# An antibody Fv against an archaeal SIS domain protein

Target, an archaeal SIS domain-containing protein: MGKALVATLGAGRGTWGHVARLIATEEWDSILLVSNEWAKEKFAPAKGVEWILLNNRAGFDIIKDTIKEKLPKGEIAISMASGAGKEHMALIAALNETKRTYTIVTLTKNGIKYY

Starting Fv: VH: EVQLVESGGGLVQPGGSLRLSCAASGFTFGKFFMNWVRQAPGKGLEWVGEIGNKAKGGTTHYAESVKGRFTISRDDSKNSLYLQMNSLKTEDTAVYYCARFTYYPMGLPDPEYLEDPWGQGTTVTVSS VL: DIVMTQTPLSLSVTPGQPASISCKSSQSLVGSYGNYGLNWVLQKPGQSPQRLIYEGSKRDSGVPDRFSGSGSGTDFTLKISRVEAEDVGVYYCMQYEFDYTFGQGTKLEIK

## The binding site

Numbering is sequential along each chain. Binder residues carry a VH or VL label, and unlabelled residues belong to the target. Every structure here, and every gain, loss or tie in binding, is a computational estimate rather than a measurement.

The site consists mainly of two stretches of helix and adjoining loop, Ala11 to Arg21 and Lys40 to Ala44. In the starting design, VL CDR-L1 lies against Thr15 and His18, while CDR-L3 follows Ala11 to Arg13. VH Glu50 and VL Asp99 form salt bridges with Arg13 and Lys42, and VH CDR-H3 covers the surface around Trp16, Ala20 and Phe43.

## VL CDR-L1 and CDR-L3, from Gly12 to His18

When VL Y33F is introduced into the starting design, predicted binding improves. VL Tyr33 rests on His18 and hydrogen bonds to Thr106. Phenylalanine gives up that bond, keeps His18 and adds contact with Ala81, suggesting that a plain nonpolar ring fits better here. This candidate becomes the current lead.

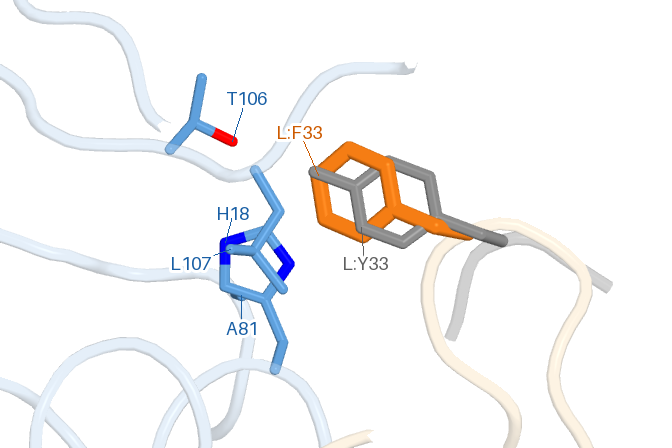
VL Y33F, with the old side chain in gray, the new one in orange, and target residues His18, Ala81, Thr106 and Leu107 in blue. Each close-up shows one of several predicted models, with close polar atoms joined by dashes; some don't hold up in repeat predictions, and the text doesn't count them.

For VL E97D, the computed call is no real difference, so the current lead stays. VL Glu97 lies against Gly12, pairs its backbone with that of Arg13, and hydrogen bonds to the Gly14 backbone. Aspartate preserves all of this and adds a bond to the Arg13 backbone. Either acid appears able to serve the start of this helix, where backbone NH groups are typically exposed.

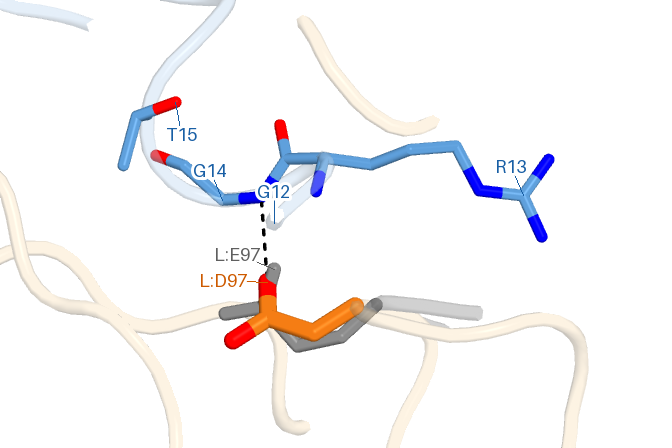
VL E97D beside Gly12, Arg13, Gly14 and Thr15.

VL F33I likely makes a looser binder than the current lead, according to the prediction. The contacts of VL Phe33 with His18 and Ala81 disappear, isoleucine finds no stable partner, and VL Val30 loses touch with Thr15. A short, branched side chain probably lacks the reach and flat face of the ring, so phenylalanine stays.

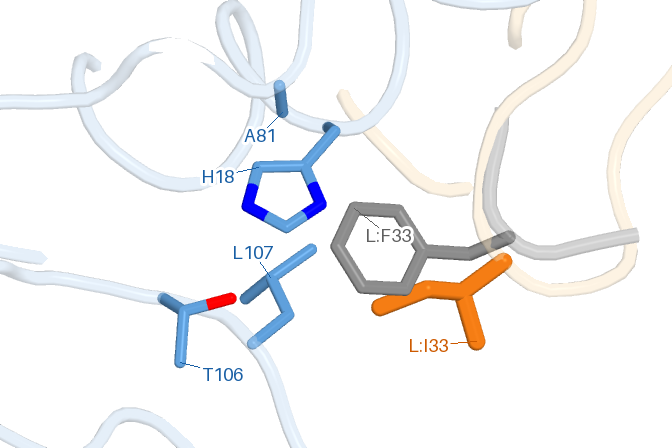
VL F33I near His18, Ala81, Thr106 and Leu107.

With VL V30L in the current lead, predicted binding is greatly weakened, and the edit is dropped. VL Val30 sits against Thr15, whereas the leucine candidate cannot be placed reliably on the target. The longer side chain may crowd this part of CDR-L1, though there are no new contacts to confirm it.

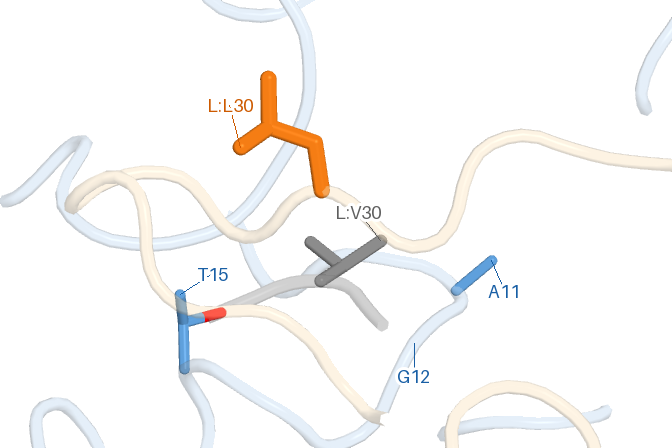
VL V30L with Ala11, Gly12 and Thr15.

The predicted call on VL E97M is much worse than the current lead. VL Glu97 hydrogen bonds to the backbone of Arg13 and Gly14, but with methionine no dependable binding mode emerges. Methionine is similar in length yet uncharged and a poor hydrogen bond acceptor, which points to a role for the carboxylate. Glutamate is retained.

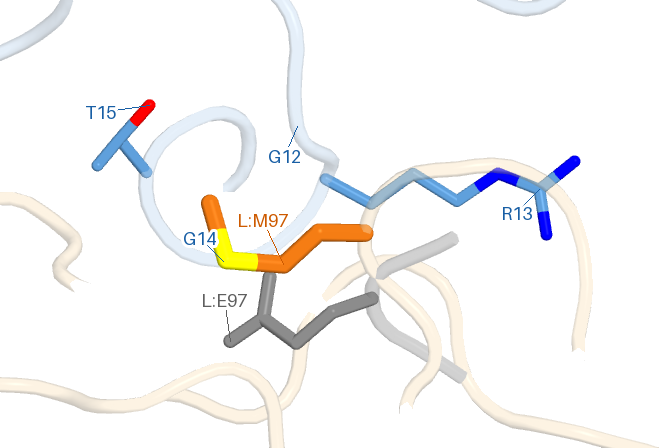
VL E97M alongside the target segment from Gly12 to Thr15.

## VH CDR-H2 and VL CDR-L1, near Lys42 and Gly14

VH K56F is expected to make the Fv a far looser binder than the current lead and is not kept. VH Lys56 hydrogen bonds to the backbone of Lys40 and Phe43 while lying against Glu41 and Ala44. The phenylalanine candidate has no trustworthy placement. Its ring cannot donate hydrogen bonds to backbone carbonyls, a plausible reason for the loss.

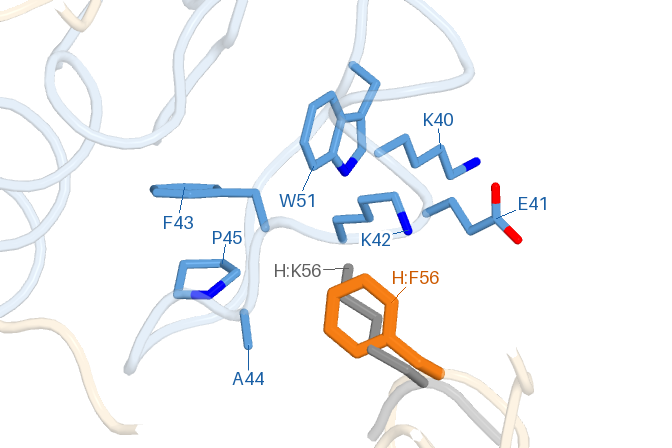
VH K56F, with the variant laid onto the earlier design's pose, beside Lys40 to Pro45 and Trp51.

Introducing VL N35T into the current lead improves modelled binding. VL Asn35 only grazes Gly14, whereas threonine hydrogen bonds to its backbone. Nearby, the VL Phe98 backbone gains a bond to Arg13. The compact hydroxyl side chain seems better placed than the amide to meet the helix. The current lead now carries VL Y33F and N35T.

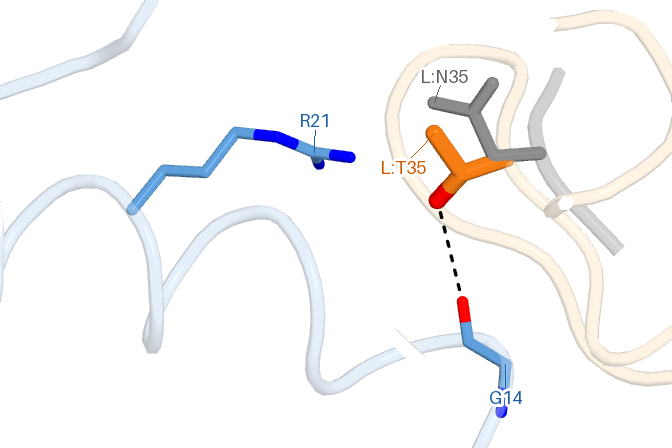
VL N35T with Gly14 and Arg21.

For VH E50G, the computed call is far worse, and the current lead stands. VH Glu50 forms salt bridges with Arg13 and Lys42, linking the two stretches of the site. With glycine, the arrangement of the complex becomes uncertain. Removing the acid probably leaves a gap and deprives these neighboring positive charges of a shared partner.

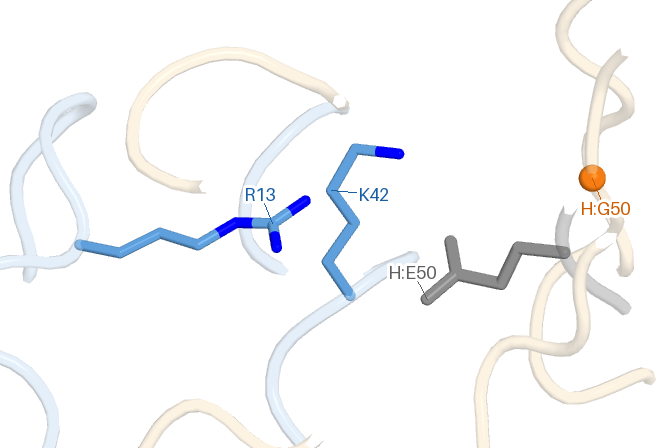
VH E50G with Arg13 and Lys42.

## VH CDR-H3 between Arg21 and Phe43

VH G107F is predicted to loosen binding relative to the current lead and is set aside. VH Gly107 makes only glancing contact with Ala24 and Ala46. Phenylalanine reaches Arg21 and Leu107, VH Pro109 meets Ala24, and VL Glu97 gains a bond to the Arg13 backbone. However, VH Tyr104 leaves Phe43 and VL Phe98 loses its bond to Arg13. The added bulk seems to shift the Fv away from more valuable contacts.

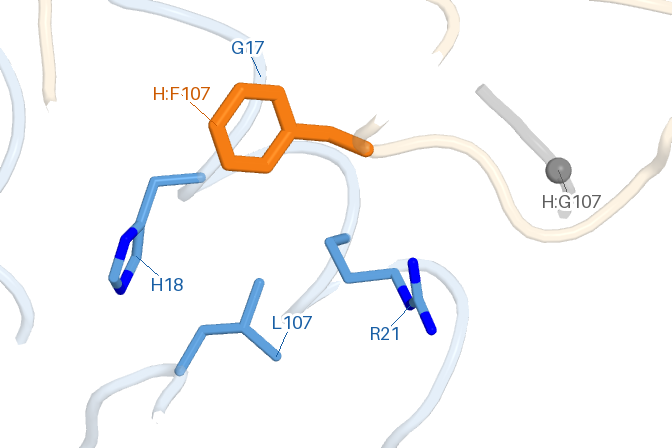
VH G107F, with the old binder laid onto the new pose, near Gly17, His18, Arg21 and Leu107.

When VH P105Y enters the current lead, computed binding falls sharply. VH Pro105 rests against Arg21, but tyrosine merely brushes Ala44, and its neighbor VH Tyr104 comes away from Trp16, Ala20 and Phe43. Proline, which is retained, may hold the loop in the shape that presents that neighboring ring.

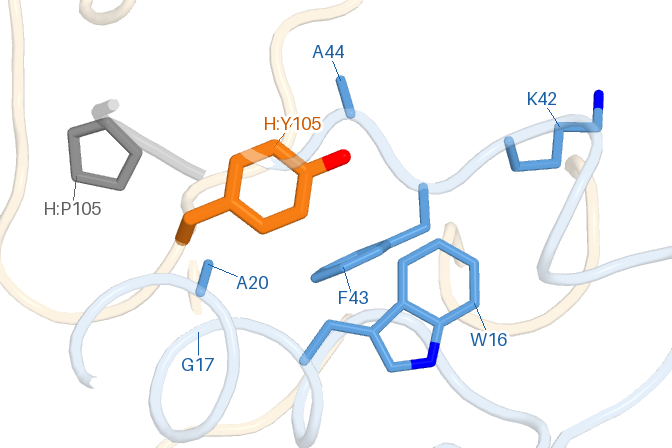
VH P105Y, with the old binder laid onto the new pose, near Trp16, Ala20, Phe43 and Ala44.

## VL and VH loops along the Arg13 helix

VL E97Y draws a predicted call of far worse than the current lead and is discarded. The close fit of VL Glu97 along Gly12 to Gly14 gives way to a complex with no well-defined geometry. Taken with the aspartate and methionine candidates, this suggests that the position needs an acid and that a bulky ring with a hydroxyl is no substitute.

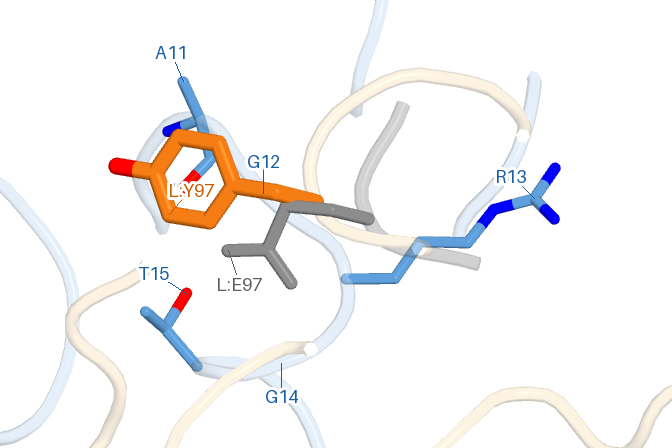
VL E97Y beside the target segment from Ala11 to Thr15.

VL S32R is expected to give a much looser binder than the current lead, so serine stays. VL Ser32 touches Thr15 and hydrogen bonds to the Ala81 backbone. Arginine keeps both, lies against Ala81 and bonds to the Gly83 backbone. Elsewhere, VL Glu97 gains a bond to the Arg13 backbone and VL Asp99 a salt bridge with Lys42, while VL Tyr96 loses its packing against Arg13 and VL Phe98 its bond to that residue. These exchanges do not clearly explain so large a drop.

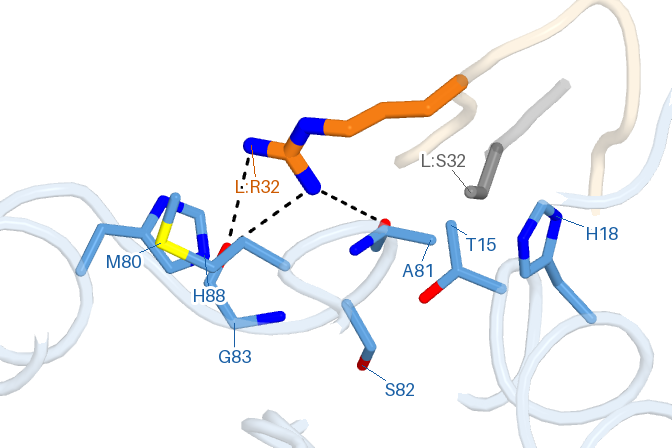
VL S32R among Thr15, His18, Met80 to Gly83 and His88.

Placing VH Y104R in the current lead severely weakens predicted binding. VH Tyr104 nestles against Trp16, Ala20 and Phe43 and hydrogen bonds to the Ala44 backbone. The arginine candidate yields no credible docked structure and is dropped. A flexible, charged side chain is probably a poor match for this largely nonpolar patch.

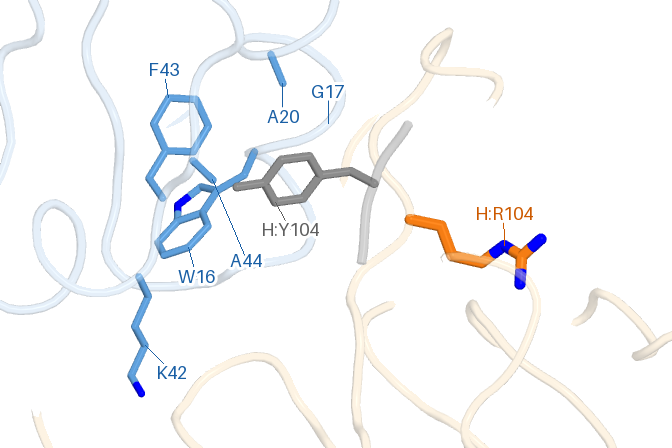
VH Y104R with Trp16, Gly17, Ala20 and Lys42 to Ala44.

## VL CDR-L1 around Gly14 and Thr15

On VL T35D, the modelled call is worse than the current lead. VL Thr35 hydrogen bonds to the Gly14 backbone, while aspartate only skims Gly14 and Arg21, forming no salt bridge. VL Tyr96 also loses its packing against Arg13, although VL Glu97 gains a bond there. Both aspartate and asparagine miss the Gly14 bond, which supports it as the source of threonine's advantage. Threonine is kept.

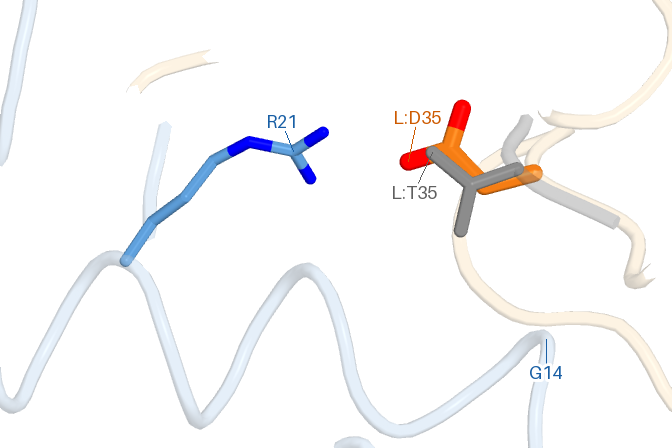
VL T35D near Gly14 and Arg21.

VL V30L, now on a current lead that includes VL N35T, is again predicted to make a far looser binder. Valine contacts Thr15, and leucine once more leaves the placement of the Fv unresolved. The same result in both backgrounds suggests a problem with leucine itself, and the edit is not carried forward.

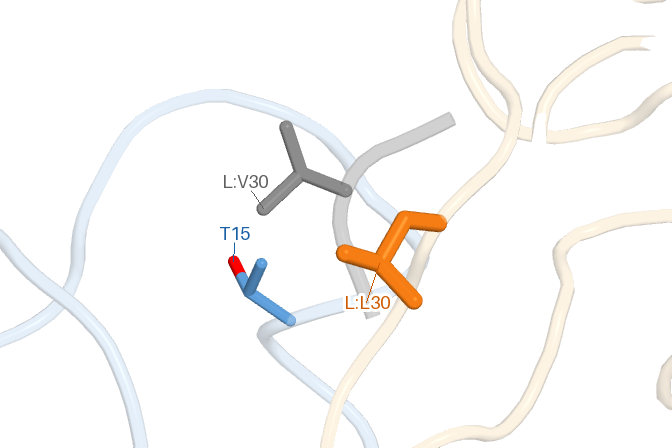
VL V30L next to Thr15.

When VL V30P is introduced into the current lead, predicted binding improves greatly. Proline trades valine's firmer contact with Thr15 for light touches on Ala11, Gly12, Gly14 and Thr15. VL Glu97 gains a hydrogen bond to the Arg13 backbone, and VH Lys56 settles against Ala44. Proline's own contacts do not explain the gain, but it may stiffen CDR-L1 in a suitable shape without leucine's bulk. This candidate becomes the current lead.

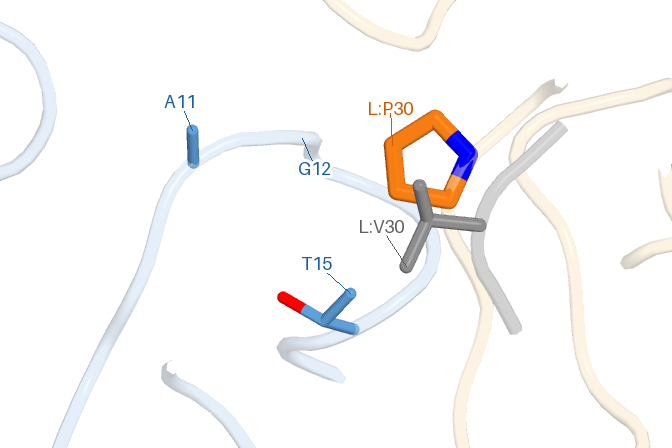
VL V30P with Ala11, Gly12 and Thr15.

For VL S32R in this proline-containing lead, the computed call is again far worse, and serine remains. As before, arginine keeps serine's contacts with Thr15 and Ala81 and extends to the Gly83 backbone. VH Tyr104, VH Pro109 and VL Pro30 gain contacts with Gly17, Ala24 and Thr15, respectively. Meanwhile VH Lys56 leaves Ala44, VH Pro105 leaves Arg21, and VH Thr59 loses a hydrogen bond to Glu41. In both backgrounds, making room for arginine may disturb the wider interface.

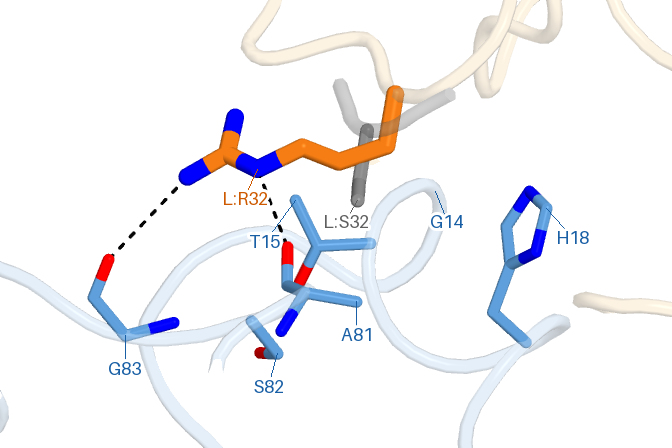
VL S32R among Gly14, Thr15, His18 and Ala81 to Gly83.

## The whole interface

The best design overall carries VL V30P, Y33F and N35T, all in CDR-L1. It is predicted to bind far better than the starting Fv, and its interface is modelled with confidence.

Its sequence: VH: EVQLVESGGGLVQPGGSLRLSCAASGFTFGKFFMNWVRQAPGKGLEWVGEIGNKAKGGTTHYAESVKGRFTISRDDSKNSLYLQMNSLKTEDTAVYYCARFTYYPMGLPDPEYLEDPWGQGTTVTVSS VL: DIVMTQTPLSLSVTPGQPASISCKSSQSLPGSFGTYGLNWVLQKPGQSPQRLIYEGSKRDSGVPDRFSGSGSGTDFTLKISRVEAEDVGVYYCMQYEFDYTFGQGTKLEIK

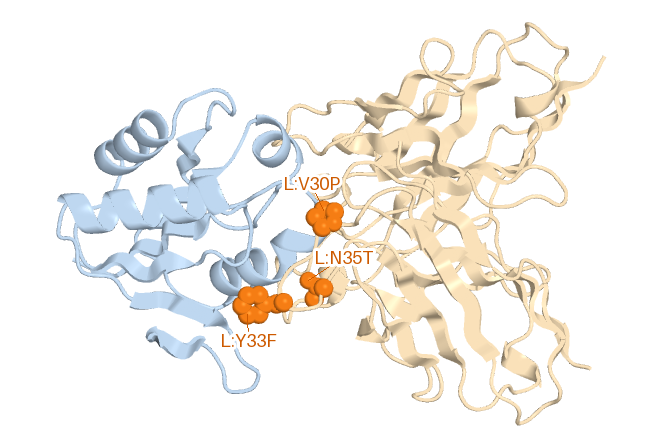
The whole final complex, with the target in pale blue, the binder in pale orange, and side chains that differ from the start as orange spheres.

The predictions favor a binder that meets the target's positive charges and exposed backbone with matching polar groups. VH Glu50 supplies an acid between Arg13 and Lys42, and VH Lys56 donates hydrogen bonds to the backbone of Lys40 and Phe43. Glutamate or aspartate suits VL position 97 beside Arg13 and Gly14, and threonine at VL position 35 bonds to the Gly14 backbone.

They also favor aromatic rings, with VH Tyr104 on Trp16, Ala20 and Phe43, and VL Phe33 on His18 and Ala81. Compact residues do best around those rings: proline at VH 105 and VL 30, glycine at VH 107 and serine at VL 32.

The changes to avoid are removing the charged anchors, replacing the rings with branched or charged side chains, putting aspartate or asparagine at VL 35, and enlarging the compact positions. At VL 32 and VH 107, the larger side chains touch more of the target and still weaken predicted binding.